The starting design was a 94-residue helical minibinder that laid its second and third helices against a largely nonpolar, strand-rich face of its target, a clan AA aspartic protease from Clostridia. All structures and binding changes described here came from computational assessment of predicted interfaces, and none was measured.

Target sequence: MHSYEYPYIDLSISVGKYKENVHAYIDTGFEGYIVLPENYVEKIGSPAFISNWEVADGALVAAAEYIGTIVIPDIGFTLMARITCLGNEILIGRAVIDHLRLIFDRGRQVIIYND

Starting binder sequence: DSALSKAEKELAKEVKELRLLALEVMAGDNNAVTFLKDLGKSGATLREKAGMIKALVKFYKEESDDEEGKAKLEKKKNEAMKALEKYEAAKAAQ

Computed backbone of the complex, before any changes:
């Protein structure tokens, strides 16, 4: 699987009827599933619940939370996931990537296996 | 034990029981089973675990024809949400 930017992965998310393809930064320091920018709340709709997250400066920030699905069609991967709207980046964490075998290839690409 | 500690222990019990019931009821849905097992191993807070299982129960209610399973899950979810309310109230009082 080819990445346009290292170390990113292209995947699809869905929450109910909302579906979108995203370009997510692979963050092995993030133990969760996926984070979307805060403005995705406007696209997805009413959250299932609100959580508090400690951000880098120690402040607590409220974030919209959803249950949804992550799909990587090219490798036949599907995973039910917690989806968090927080910040301004798209991050994918260990709760997703620990189901996959990843090769971080010399800063050039990430090769992804569902095996 | 403080009121917060007692409420936290009760919430932990209710969340665990709700998760185990969800695993039993949704045993035929591999994605749900994986999610519930990963949730049990996660470092998520009790509040977050309760919120995520509540969301999953709503999803099952909307997607399944298993009326007995839906009823069991709804009842147990309501018990867990009451335990969460007590925990949140005790936390706010500290």

On binder helix 2, Phe35 sat among target Tyr33, Ile67, Met80 and Ala81, Ala32 rested on target Met80, and Asp38 hydrogen-bonded to target His99. On helix 3, Met52 lay against target Phe49 and Arg82, while Ala55, Leu56 and Phe59 together covered target Ile67 and Met80. Binder Arg47 hydrogen-bonded to the backbone of target Ile50, and binder Glu48 formed a salt bridge with target Arg82. This design was the initial template, meaning the best design so far, from which each variant was made and against which it was judged.

Per the model, mutating binder Asp38 to Met probably did not alter affinity for the target. The hydrogen bond to target His99 gave way to packing against target Tyr33 and Ala95, suggesting that a flexible nonpolar side chain could roughly compensate for the polar contact. The template kept Asp38.

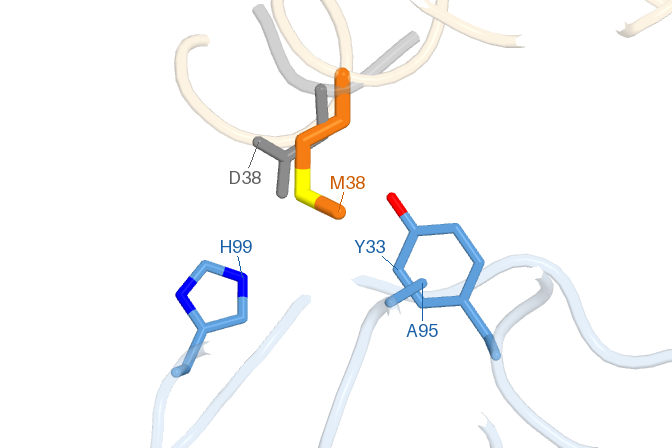
Binder Asp38 to Met beside target Tyr33, Ala95 and His99, with the old side chain in gray, the new one in orange and target residues in blue. Each close-up shows one of several predicted models, with close polar atoms joined by dashes; some don't hold up in repeat predictions, and the text doesn't count them.

With Phe35 changed to Leu, the binder appeared to underperform the template by a wide margin. The phenyl ring had fitted among target Tyr33, Ile67, Met80 and Ala81, whereas the variant could not be placed reliably on the target. Leucine is nonpolar but smaller and not flat, so hydrophobicity alone was probably insufficient at this site.

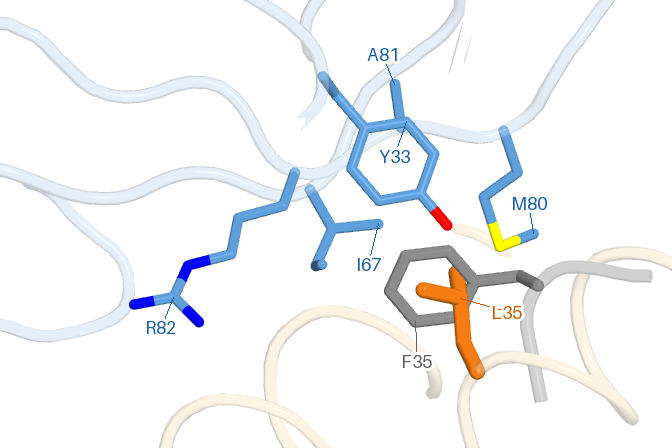
Binder Phe35 to Leu among target Tyr33, Ile67, Met80, Ala81 and Arg82.

For the variant combining Phe35 to Met, Arg47 to Leu and Leu56 to Phe, predicted affinity probably sank below that of the template. Met35 reached target Arg82 but lost Ile67, Leu47 gave up the bond to the target backbone, and Phe56 remained on target Ile67 and Met80. Binder Asn31 gained hydrogen bonds to target Tyr33 and the Met80 backbone, while the salt bridge from binder Glu48 disappeared. The decline could not be assigned to any single mutation.

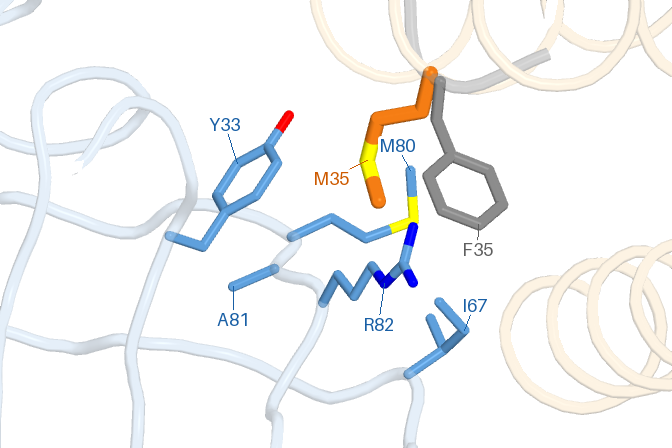
Binder Phe35 to Met near target Tyr33, Ile67, Met80 and Arg82, with the old binder superimposed on the new pose.

A variant carrying Phe35 to Trp, Met52 to Ile and Ala55 to Leu was built from the template and was predicted to be much the weaker binder. The original residues had covered the nonpolar surface around target Phe49, Ile67 and Met80, and no dependable arrangement emerged for their replacements. Enlarging positions 35 and 55, which both faced target Ile67, may have crowded the interface, although the branched Ile52 could also have contributed.

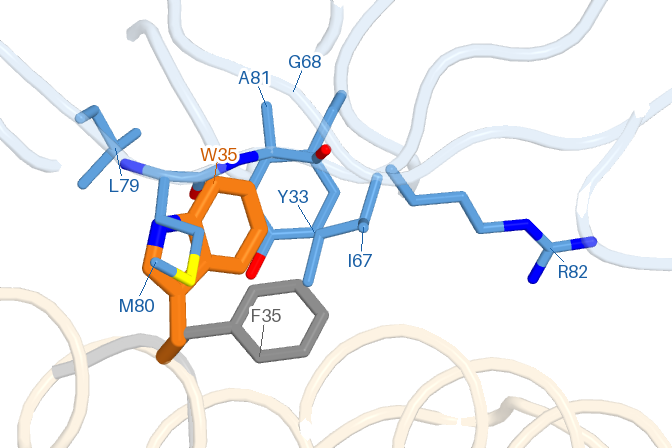
Binder Phe35 to Trp near target Tyr33, Ile67, Met80 and Ala81, with the variant superimposed on the earlier pose.

When Asn31 to Phe, Arg47 to Asn and Glu48 to Trp were made together, modelled recognition of the target deteriorated sharply. Asn31 had only grazed target Thr78 and Met80, but Arg47 and Glu48 had supplied polar links to target Ile50 and Arg82. Asparagine lacks the reach of arginine, and tryptophan cannot form a salt bridge. These were plausible costs, though the variant's placement was too uncertain to confirm them.

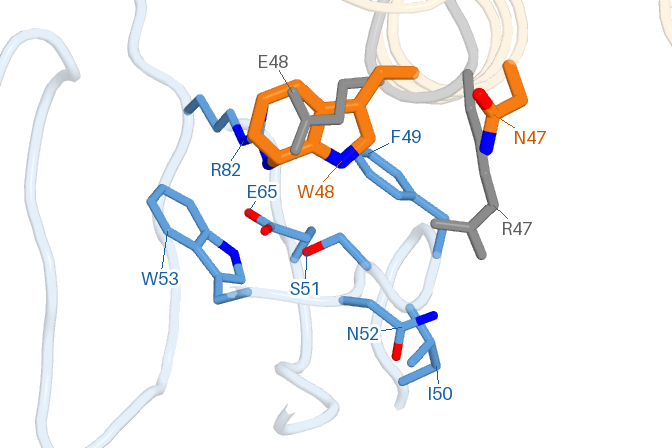
Binder Glu48 to Trp and Arg47 to Asn near target Phe49, Ile50, Ser51 and Arg82.

According to the model, Leu56 to Gly probably lowered affinity a great deal. Leucine had rested against target Ile67 and Met80, which glycine scarcely reached. Glycine has no side chain and also favors helices poorly, so the penalty may have reflected a less stable helix 3 as well as an empty space at the interface.

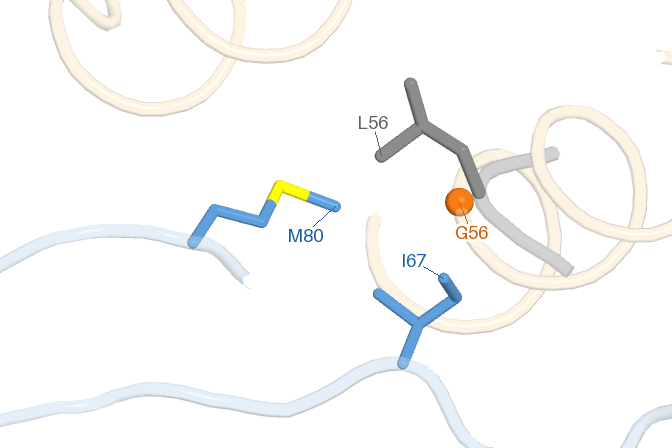
Binder Leu56 to Gly opposite target Ile67 and Met80.

With Ala32 to Glu, Phe35 to Met and Arg47 to Ile in place, the binder appeared to fall far short of the template. Glu32 stayed on target Met80, setting a charge beside a nonpolar side chain, and Met35 again exchanged target Ile67 for Arg82. Ile47 made no lasting contact, and binder Glu48 lost its salt bridge. New contacts from binder Asn31 to target Leu79 and Met80 evidently did not offset these changes.

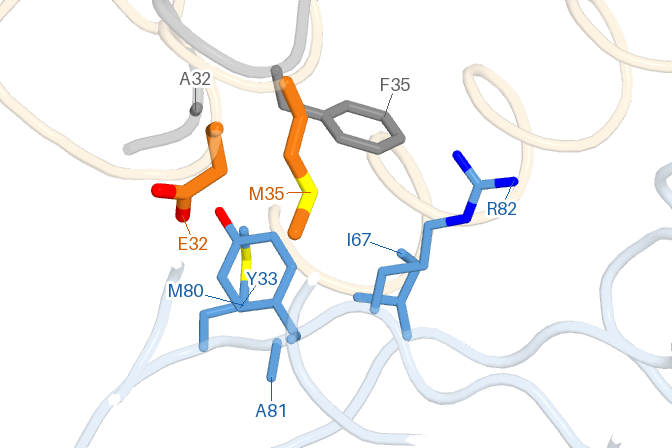
Binder Phe35 to Met and Ala32 to Glu near target Tyr33, Ile67, Met80 and Arg82, with the old binder overlaid on the new pose.

The computed affinity of the Leu56 to Phe variant probably dropped far below the template's. The ring kept leucine's contact with target Met80 but not with Ile67. Binder Phe59 now met target Ile67 and binder Asn31 engaged target Thr78 and Leu79, but the polar links from binder Arg47 and Glu48 were lost. Extra bulk at position 56 therefore seemed to disturb the seating of helix 3 well beyond the mutated site.

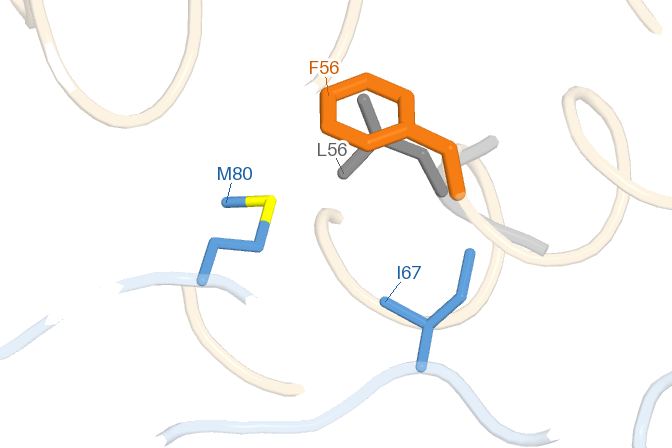
Binder Leu56 to Phe opposite target Ile67 and Met80.

A variant with Asn31 to Glu and Gly51 to His was derived from the template and was predicted to be much the stronger binder. Both original residues had only brushed the target. On helix 2, the longer Glu31 now lay against target Thr78, and on helix 3, His51 settled against target Phe49, although binder Phe59 lost contact with target Met80. Histidine offered a ring to an aromatic neighbor and may also have steadied the helix by replacing glycine. The contributions of the mutations were not separated, and both passed into the new template.

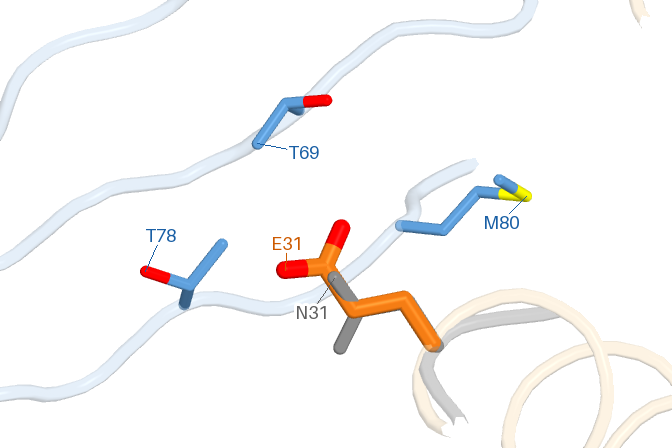
Binder Asn31 to Glu beside target Thr69, Thr78 and Met80.

Once Glu31 to Lys, Arg47 to Glu and Leu56 to Gly were introduced, predicted recognition deteriorated severely. Lys31 preserved the contact with target Thr78, but Glu47 lost the bond to the target Ile50 backbone and Gly56 hardly met target Met80. Binder Phe35 also came away from target Tyr33. Gly56 had been costly alone and was a likely contributor, leaving the effect of the charge reversals unresolved.

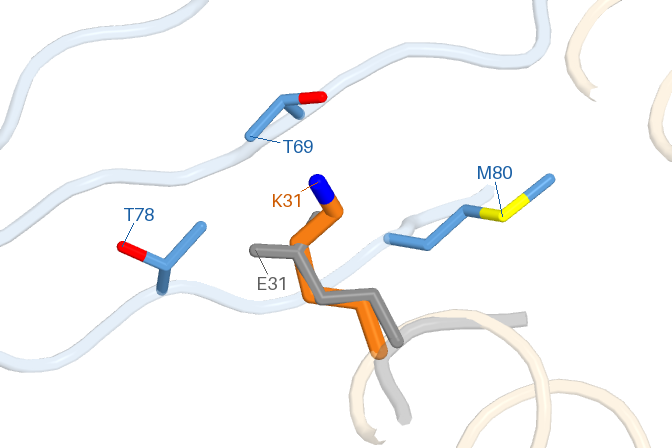
Binder Glu31 to Lys beside target Thr69, Thr78 and Met80.

In the model, Leu56 to Val probably boosted affinity for the target. Leucine had pressed on target Met80 in the template, whereas valine only skimmed Met80 and Ile67, so added contact did not explain the gain. Taken with the glycine and phenylalanine results, this suggested that a compact nonpolar side chain let the surrounding residues sit comfortably without leaving the position empty. Val56 was carried forward.

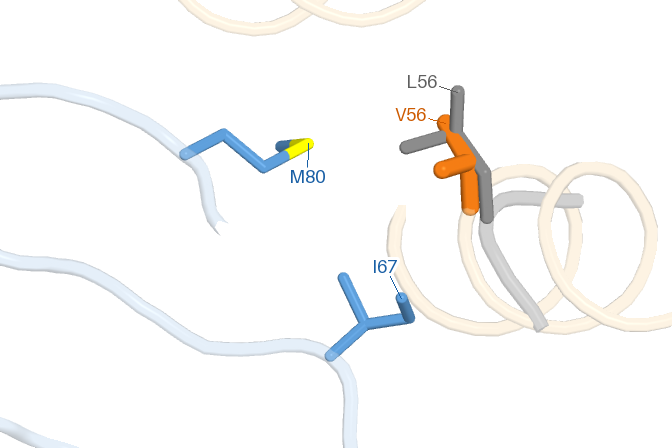
Binder Leu56 to Val opposite target Ile67 and Met80.

Bearing Arg47 to Trp and Val56 to Tyr, the binder appeared to perform far below the template. Trp47 traded the bond to the target Ile50 backbone for packing on target Phe49 and Ser51. Tyr56 and binder Phe59 both leaned on target Met80, while binder Phe35 lost target Ala81. The result was consistent with a penalty for aromatic bulk at position 56, although the loss of Arg47 may have shared in it.

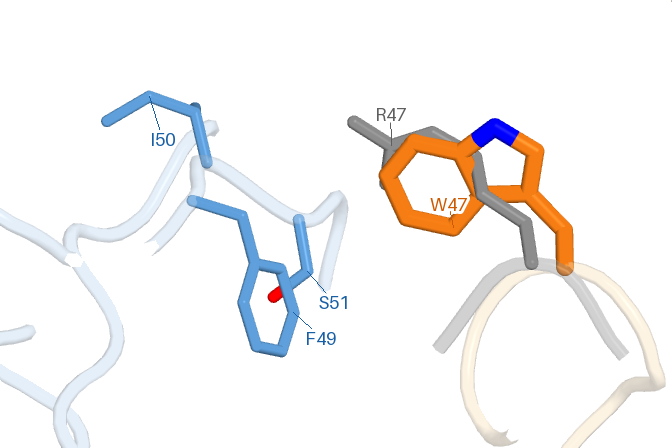
Binder Arg47 to Trp alongside target Phe49, Ile50 and Ser51.

For the variant combining Asp1 to Ser, Asp29 to Asn and Phe59 to Ile, predicted affinity probably rose above the template's. Positions 1 and 29 lay in binder loops and had no persistent contact with the target before or after. Ile59 retained the contact with target Ile67, and binder Val56 now closed onto target Met80. The smaller residue at 59 may have allowed a snugger fit, though removing negative charge from the loops could also have mattered. All three mutations joined the template.

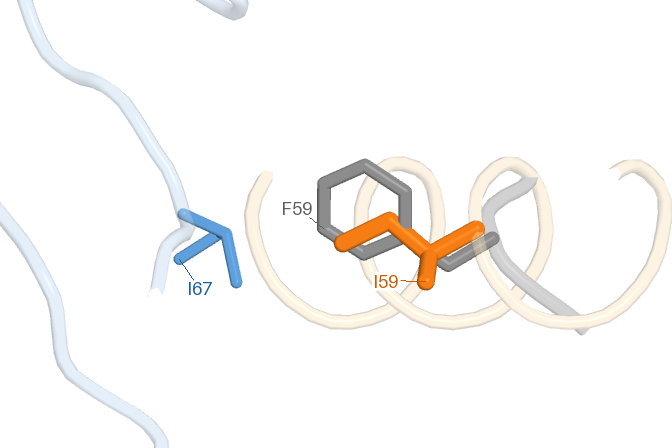
Binder Phe59 to Ile next to target Ile67.

The variant with Ala27 to Pro and Ile53 to Leu was predicted to bind neither more strongly nor more weakly than the template. Position 27, in a loop, and position 53, on helix 3, did not engage the target steadily in either design. Target Met80 gained a contact with binder Ala32 and lost that with binder Val56, apparently an even exchange. Neither mutation was retained.

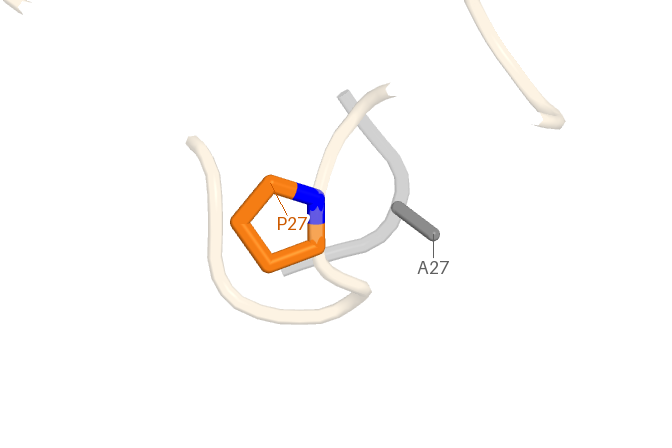
Binder Ala27 to Pro, with no target residue near enough to be drawn.

When Glu31 to Phe and Met52 to Ser were made, computed recognition worsened greatly. The binder shifted on the target, and Phe31 met target Ala48 instead of Thr78. Met52 had spanned target Phe49, Ile67 and Arg82, whereas the short, polar serine made only glancing contact with target Met80. Either the loss of that long nonpolar side chain or the new ring at position 31 could have driven the movement.

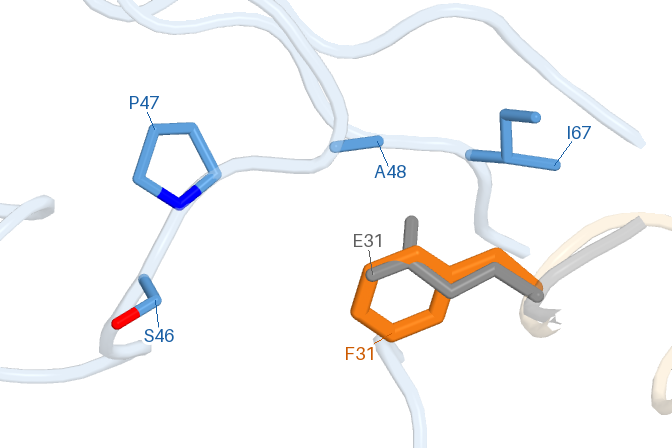
Binder Glu31 to Phe near target Ser46, Pro47, Ala48 and Ile67, with the old binder overlaid on the new pose.

Per the model, the combination of Asp38 to Tyr, Arg47 to Gly and His51 to Phe probably lowered affinity. Tyr38 exchanged the hydrogen bond to target His99 for packing on target Tyr33 and Ala95, much as methionine had done without penalty, and Phe51 stayed on target Phe49. Gly47 lost the bond to the target Ile50 backbone and may have loosened helix 3, making it a plausible but unproven cause. The template was unchanged.

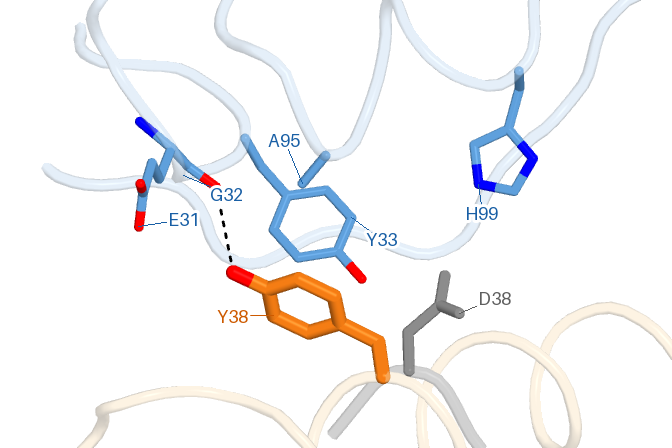
Binder Asp38 to Tyr beside target Tyr33, Ala95 and His99.

The best design overall carried Asp1 to Ser, Asp29 to Asn, Asn31 to Glu, Gly51 to His, Leu56 to Val and Phe59 to Ile. Its interface was modelled with confidence, and it was predicted to bind far better than the starting design.

Final binder sequence: SSALSKAEKELAKEVKELRLLALEVMAGNNEAVTFLKDLGKSGATLREKAHMIKAVVKIYKEESDDEEGKAKLEKKKNEAMKALEKYEAAKAAQ

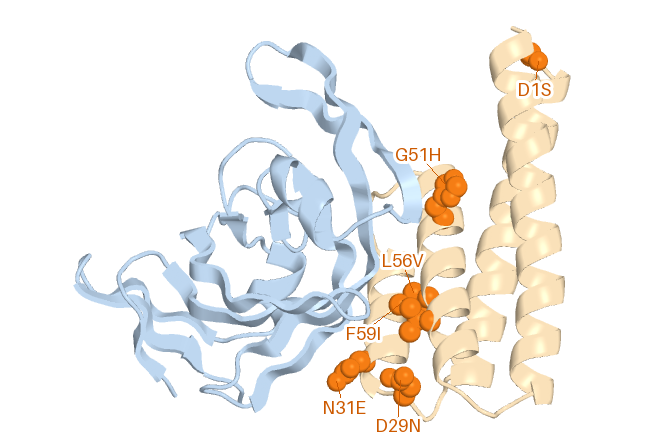
The whole final complex, with the target in pale blue, the binder in pale orange and side chains that differ from the start as orange spheres.

For this target, the predictions favored close nonpolar coverage of target Phe49, Ile67 and Met80. On the binder, that meant a phenyl ring at 35, a long methionine at 52, a small alanine at 55 and compact aliphatic residues at 56 and 59, with single mutations supporting only the choices at 35 and 56. Around this core, they favored the pairing of Glu31 against target Thr78 with His51 against target Phe49. Every improved design also kept Arg47 for the target Ile50 backbone and Glu48 for target Arg82, although neither was mutated alone, while binder position 38 accepted either aspartate or methionine. The predictions argued against replacing Phe35, placing glycine or an aromatic ring at 56, and making combined changes that removed Met52 or the polar links of helix 3.